The target is an N-acetyltransferase from Eubacteriales.

Target sequence: MEYFNIRFREMSDDEFDKFAKWNIVDYSQDLVKSGLCSEENAFESAKKSFNGLIPQGKYTKDNFIYVVVNRENEDVGFIWYQKYKEDIAFICDFLILEKFRKQGYGKQTLLLVEKEAKEKGLNKILLNVFKYNKSAFSLYKSLEYKIRDEEAENISMLKNI

Starting binder: MSIEERLREITRELRGLLRLWERGKVKNQFLLRMIVYAMEAAIEVLREAGDPEAERIARMAEEAIEAVFSGRQRRARRLIRELLEELEAYLASR

Folding the sequences together gives this model.
């Protein structure tokens, strides 16, 4: 039986607002750097796009957005995966906070996503990882994710579950 | 907004997202999901238009989405570039 040192819990409204703002700010910076928006317009443009992607926020259908919590009730990270076409769990975002890294929480998070995806009847997990992120790549490889494609800075990895 | 105006906005957004993906310097956390979302929105609008050319382009978008969710990034990017060319031609003819 798989044993978990972590659990998933829902974000509070305040936690989700911070998560959303962080993502909107991060994306707005990419829009400015790419030349797609002026600094004056980038935040509102990014906000519109983000809200379009998850229009009911943390309650948006087929989006599973959680805080990862350890046995000491410490918030060690977050996970966002999306169910697509009753077939795929797509990992949209995944972070273990720096002070909690290298303690097995990343592995446990991915294994718990696999368990939840199986319970939802999904057959595959798809994710992307930057080539320079060797620790994440090694983690996915150790969990038998296989390279599906790679281009420029990105590796697409897939696991049949 | 008109079907044409909606489709122009979606096409512009998708072109920008593809440029971000091709540069390879952005976090990938939302990029593919935004790309898929834009293509799904395009499909919806194209099917509201309902003519045979719009339906053909909608099927191109579906193929591109399938490539994304098969993990075939090179194929997906090629299909999205082709999709953008077809969307732009469609709009120019209107």
């Amino acid at each position: 039986m798989e044993y978990f040192n972590i659990r998933f819990r829902e974000m509070s409204d305040d936690e989700f607002d911070k998560f959303a703002k962080w993502n909107i700010v991060d994306y707005s910076q990419d829009l400015v750097k790419s030349g797609l928006c002026s600094e004056e317009n980038a935040f509102e443009s990014a906000k519109k796009s983000f809200n379009g992607l998850i229009p009911q926020g943390k309650y948006t259908k087929d989006n599973f957005i959680y805080v990862v919590v350890n046995r000491e009730n410490e918030d060690v990270g977050f996970i966002w995966y999306q169910k697509y076409k009753e077939d795929i769990a797509f990992i949209c975002d995944f972070l273990i906070l720096e002070k909690f890294r290298k303690q097995g929480y990343g592995k446990q998070t991915l294994l718990l996503v696999e368990k939840e995806a199986k319970e939802k009847g999904l057959n595959k997990i798809l994710l992307n990882v930057f080539k320079y992120n060797k620790s994440a790549f090694s983690l996915y490889k150790s969990l038998e994710y296989k390279i599906r494609d790679e281009e420029a800075e990105n590796i697409s990895m897939l696991k049949n579950i | 907004m008109s079907i044409e105006e909606r489709l122009r906005e979606i096409t512009r957004e998708l072109r920008g997202l593809l440029r971000l993906w091709e540069r390879g310097k952005v976090k990938n956390q939302f990029l593919l999901r935004m790309i898929v979302y834009a293509m799904e929105a395009a499909i919806e609008v194209l099917r509201e238009a309902g003519d045979p050319e719009a339906e053909r382009i909608a099927r191109m978008a579906e193929e591109a989405i399938e490539a994304v969710f098969s993990g075939r990034q090179r194929r997906a990017r090629r299909l999205i570039r082709e999709l953008l060319e077809e969307l732009e031609a469609y709009l120019a003819s209107r």

All structures and effects described here are computed predictions, not measurements.

The first candidate carries E13N in helix 1, where binder Glu13 hydrogen-bonds to target Ser49. The predicted affinity roughly equals that of the running best, the starting binder, which is retained. Asn13 only grazes Ser49, suggesting that the hydrogen bond is dispensable.

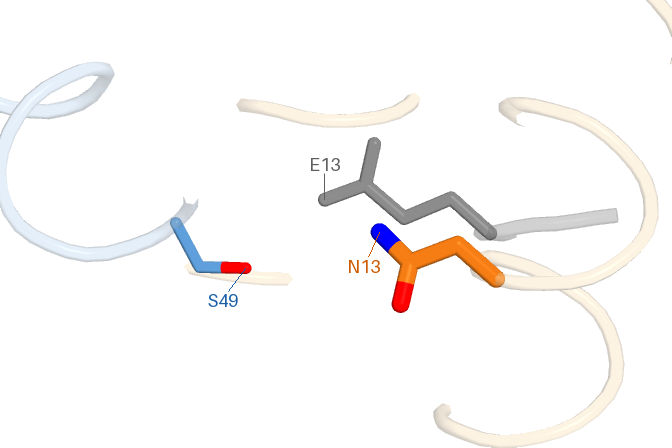
E13N beside target Ser49, with the old side chain gray, the new one orange and target residues blue. The close-ups each come from a single predicted structure, whose polar contacts are dashed; the text counts only contacts that most of the models share.

R33L replaces a helix 2 arginine that rests against target Leu53 and Phe90. It is a predicted gain for binding and is carried forward. Leu33 contacts target Leu53 and Cys92, and binder Phe30 adds contacts with target Cys92 and Asp93. This largely nonpolar patch probably accommodates leucine more readily than a charged group, which is costly to remove from water.

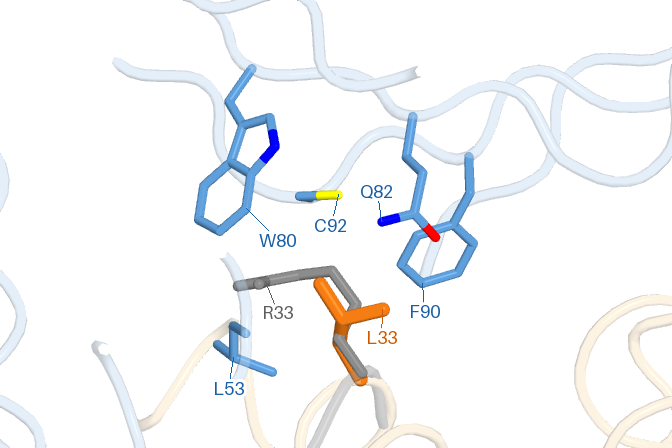
R33L with target Leu53, Phe90 and Cys92.

L20F and M34H alter binder Leu20 (helix 1), which touches target Ser34 and Leu36, and binder Met34 (helix 2), which touches target Tyr27, Ser49 and Leu53. Versus the running best, this variant is predicted to bind about equally well and is not kept. Phe20 additionally reaches target Leu31, while His34 hydrogen-bonds to Tyr27 but leaves Leu53, so gains and losses may cancel.

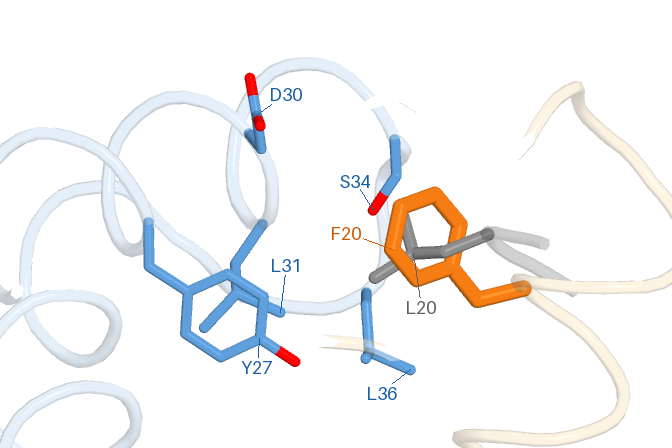
L20F with target Leu31, Ser34 and Leu36.

N28V and I65W come next. Binder loop residue Asn28 contacts target Tyr27 and bonds through its backbone to target Asp30, while Ile65 in binder helix 3 meets target Tyr84. The variant behaves in the model as a compromised binder and is dropped. Val28 shifts to target Asn128 and Asn154, and Trp65 to target Lys85, which loses its salt bridge with binder Glu66. Either rearrangement could be responsible.

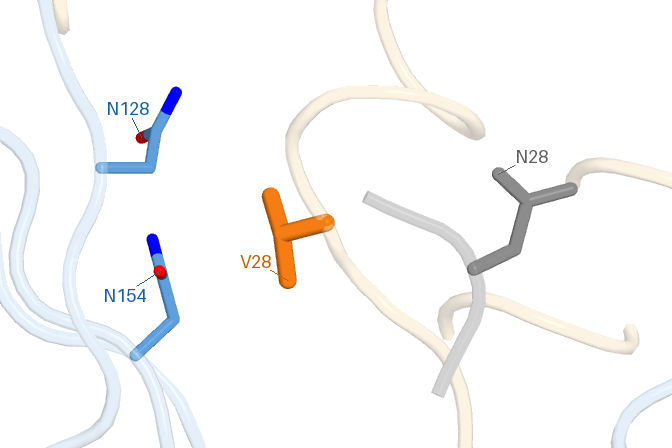
N28V with target Asn128 and Asn154, the old binder superposed on the new pose.

N28M changes the same loop asparagine, together with L33Y at the leucine touching target Leu53 and Cys92. Once both are introduced, the predicted interaction weakens, and neither is kept. Tyr33 hydrogen-bonds to target Asn63 and Gln82, but binder Phe30 loses target Cys92 and Asp93. Met28 relocates as Val28 did, hinting at a shared cost in the loop, although crowding by tyrosine may also matter.

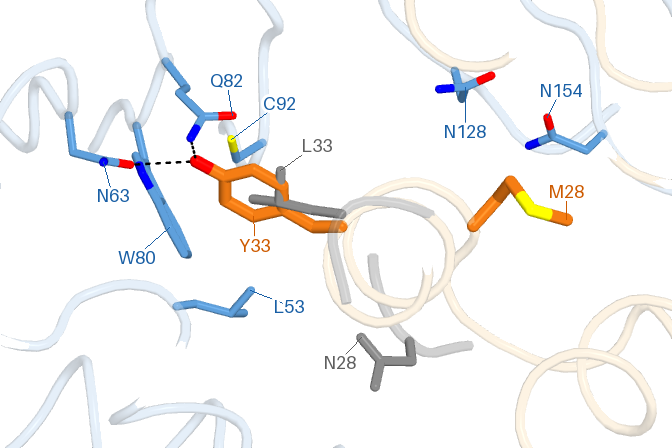
L33Y and N28M with target Asn63, Gln82, Asn128 and Asn154.

F69W enlarges a helix 3 residue lying against target Tyr84 and Phe90. The computed affinity about matches that of the running best, so Phe69 stays. Trp69 extends to target Ile88 and Leu126, a gain perhaps offset by contacts lost at binder Phe30 and Glu66.

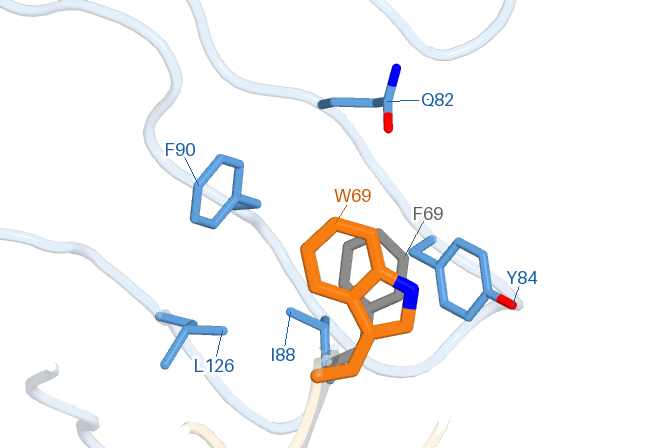
F69W with target Tyr84, Ile88, Phe90 and Leu126.

G71L replaces a loop glycine whose backbone hydrogen-bonds to target Ser156. It is predicted to be binding-neutral and is set aside. Leu71 lies against target Ile147, Arg148, Ser156 and Leu158, but this packing may only compensate for the lost hydrogen bond.

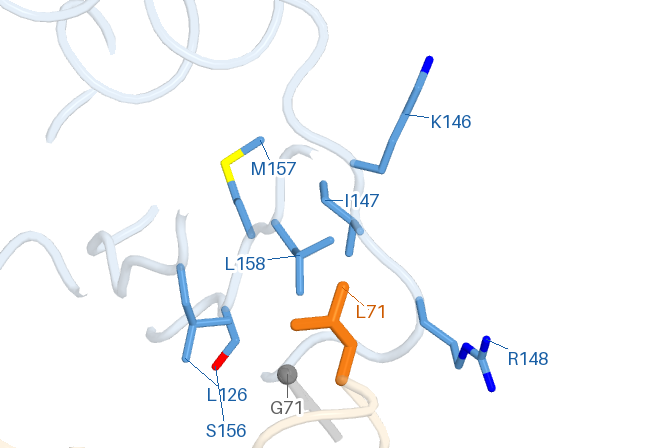
G71L with target Ile147, Arg148, Ser156 and Leu158.

R23E reverses the charge of a helix 1 residue with no stable target partner, and V26S replaces a loop valine resting on target Asp30. Versus the running best, this variant is expected to be the stronger binder, and both substitutions are carried forward. Ser26 hydrogen-bonds to Asp30, whereas Glu23 only brushes target Glu153. A hydroxyl plausibly suits the Asp30 carboxylate better than valine does, but neither substitution is tested alone.

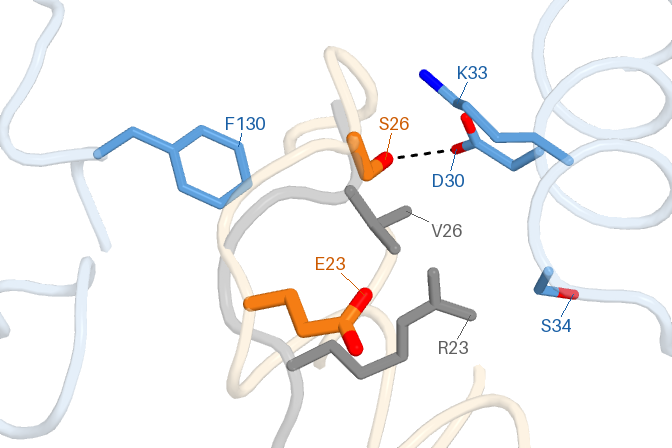
V26S and R23E with target Asp30, Lys33 and Ser34.

L31Q alters a helix 2 leucine that skims target Tyr27, and R74N removes a helix 4 arginine salt-bridged to target Asp149 and Glu151. The modelled variant is about equivalent to the running best and is not adopted. Gln31 remains peripheral. Asn74 keeps the backbone bond to Asp149 and adds a side-chain hydrogen bond, which may make up for the lost charge pairing.

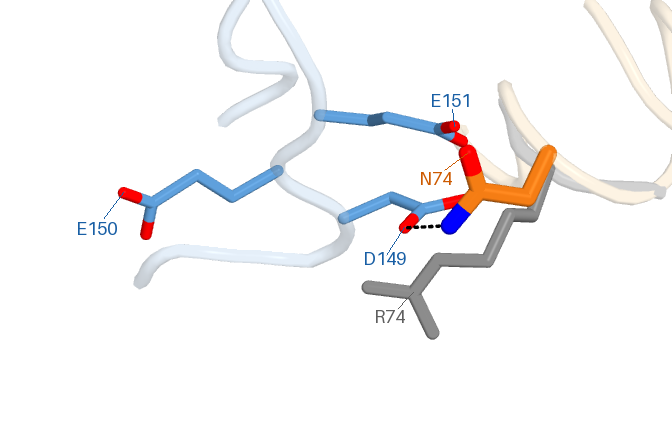
R74N with target Asp149, Glu150 and Glu151.

E13V and N28Q change binder Glu13, bonded to target Ser49, and binder Asn28, which now touches target Asp26 and bonds to Asp30. With both introduced, the predicted interaction persists essentially unaltered, and the running best stands. Val13 gives up Ser49, again at no apparent cost. Gln28 hydrogen-bonds to Asp26, probably keeping the loop on the same acidic patch.

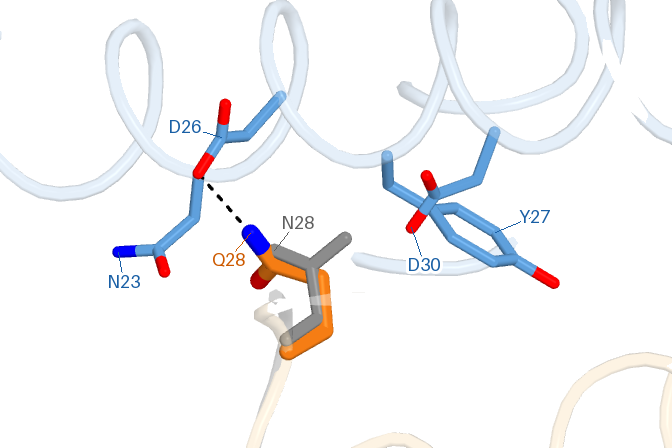
N28Q with target Asp26, Tyr27 and Asp30.

E22D shortens a helix 1 side chain in marginal contact with target Ala152 and Glu153. The expected affinity is level with that of the running best, so Glu22 stays. Asp22 keeps the charge and remains at the rim, which may explain the tolerance.

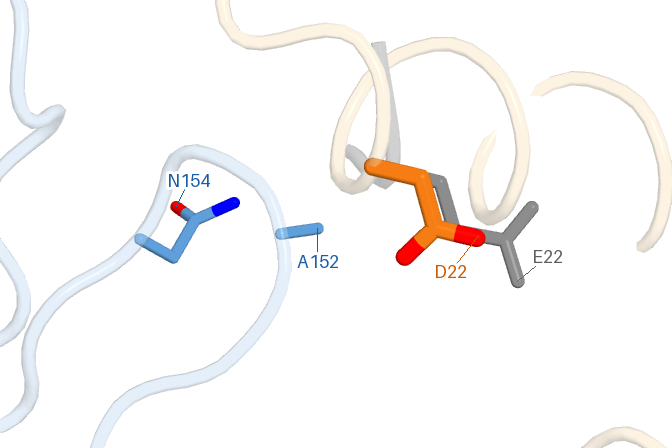
E22D with target Ala152 and Asn154.

E23Y and G24S alter the end of helix 1 and the adjoining loop. Both old residues graze target Glu153, and the glycine also skims target Phe130 and Tyr132. The pair is a predicted loss for binding and is discarded. Tyr23 finds no lasting partner, Ser24 scarcely reaches target Asp30, and binder Trp21 loses its backbone bond to target Asn154. The turn may depend on glycine's flexibility, though the tyrosine could also contribute.

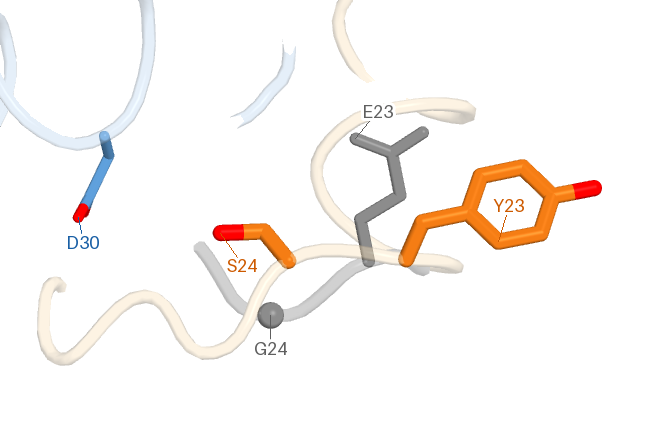
G24S and E23Y with target Asp30, the old binder superposed on the new pose.

S26A removes the loop hydroxyl bonded to target Asp30, and L32Y replaces a helix 2 leucine touching target Asn128. Versus the running best, this variant is predicted to be the weaker binder and is not kept. Tyr32 still meets Asn128, while Ala26 touches Asp30 without a hydrogen bond. That loss is a plausible cause, although it is not isolated.

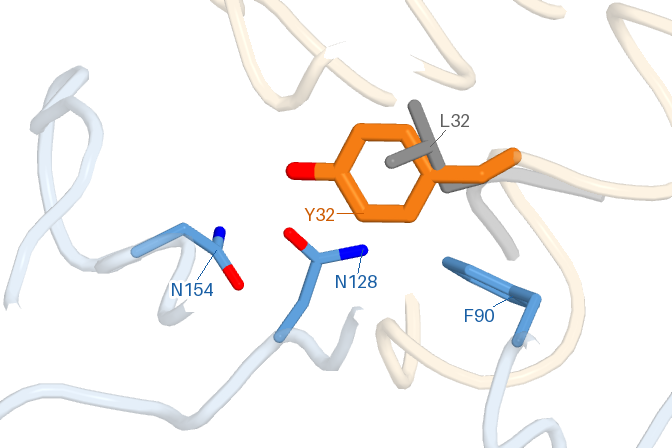
L32Y with target Phe90, Asn128 and Asn154.

L20A trims a helix 1 leucine now lying on target Asp30 and Ser34, and Y37R replaces a helix 2 tyrosine on target Gly52 and Leu53. The variant behaves in the model as an improved binder and becomes the running best. Ala20 makes little contact, Arg37 hydrogen-bonds to the Gly52 backbone, and binder Glu9 gains a salt bridge with target Lys48. These polar contacts may underlie the gain, which cannot be assigned to either substitution.

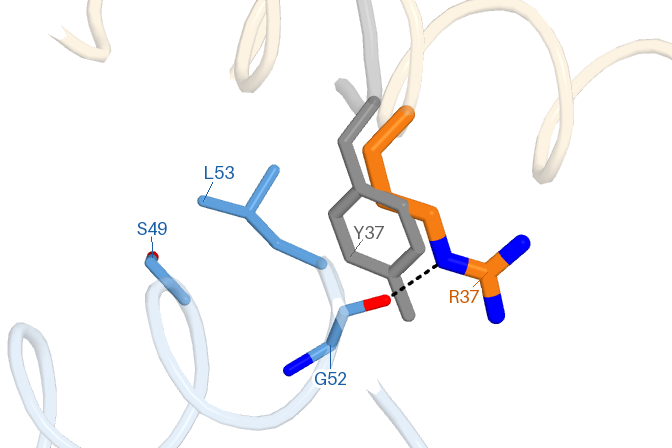
Y37R with target Ser49, Gly52 and Leu53.

G16V and G24N replace glycines in helix 1 and the following loop that lightly touch target Leu36 and Glu153, respectively. Once they are introduced, the computed interaction weakens, and both are dropped. Val16 remains marginal and Asn24 settles against Glu153, while binder Trp21 loses target Glu151 and binder Lys27 loses target Tyr132. A disturbed turn is again possible, as is valine's poor fit to a helix.

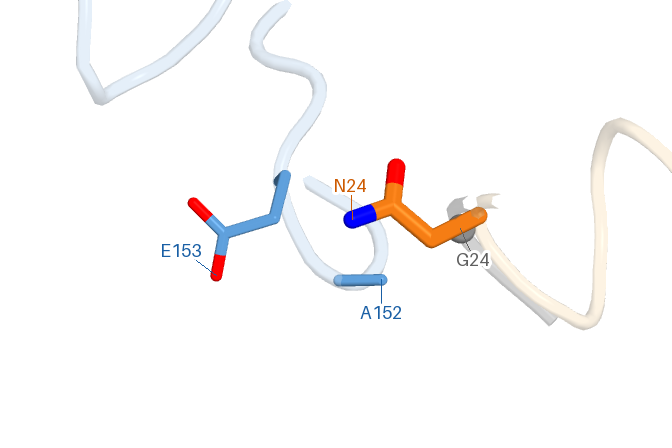
G24N with target Ala152 and Glu153.

The best design overall combines L20A, R23E, V26S, R33L and Y37R. It is predicted to bind far better than the starting binder, with a confidently modelled interface.

Final binder: MSIEERLREITRELRGLLRAWEEGKSKNQFLLLMIVRAMEAAIEVLREAGDPEAERIARMAEEAIEAVFSGRQRRARRLIRELLEELEAYLASR

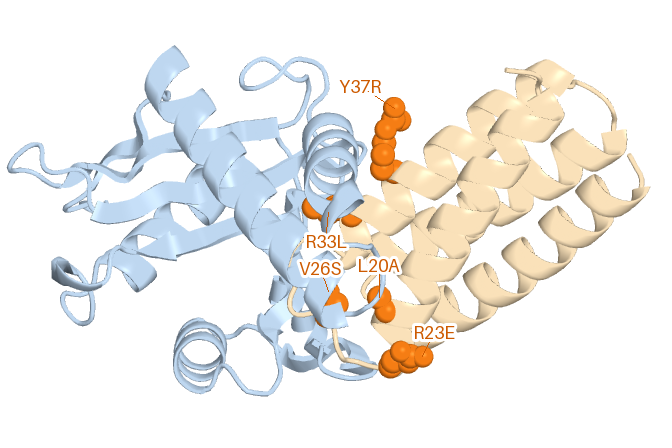
The final complex, with the target pale blue, the binder pale orange and side chains that differ from the start as orange spheres.

The predictions favor a nonpolar center, with binder Phe30, Leu33 and Met34 covering target Tyr27, Phe50, Leu53, Trp80, Phe90 and Cys92, and binder Ile65 and Phe69 on target Tyr84. Leucine over arginine at position 33 is the only gain traced to a single substitution.

Around this center they favor polar partners: binder Ser26 for target Asp30, binder Arg37 for the target Gly52 backbone, and binder Glu9 and Glu66 for target Lys48 and Lys85. The backbone of binder residues 70, 71, 73 and 74 bonds to target Arg148, Asp149 and Ser156, and binder Arg77 pairs with target Glu151.

Within the binder, the predictions caution against nonpolar residues at position 28, removing the Ser26 hydroxyl and replacing Gly24, although each warning rests on paired substitutions. Extra bulk at positions 69 or 71 widens local contact without improving predicted binding.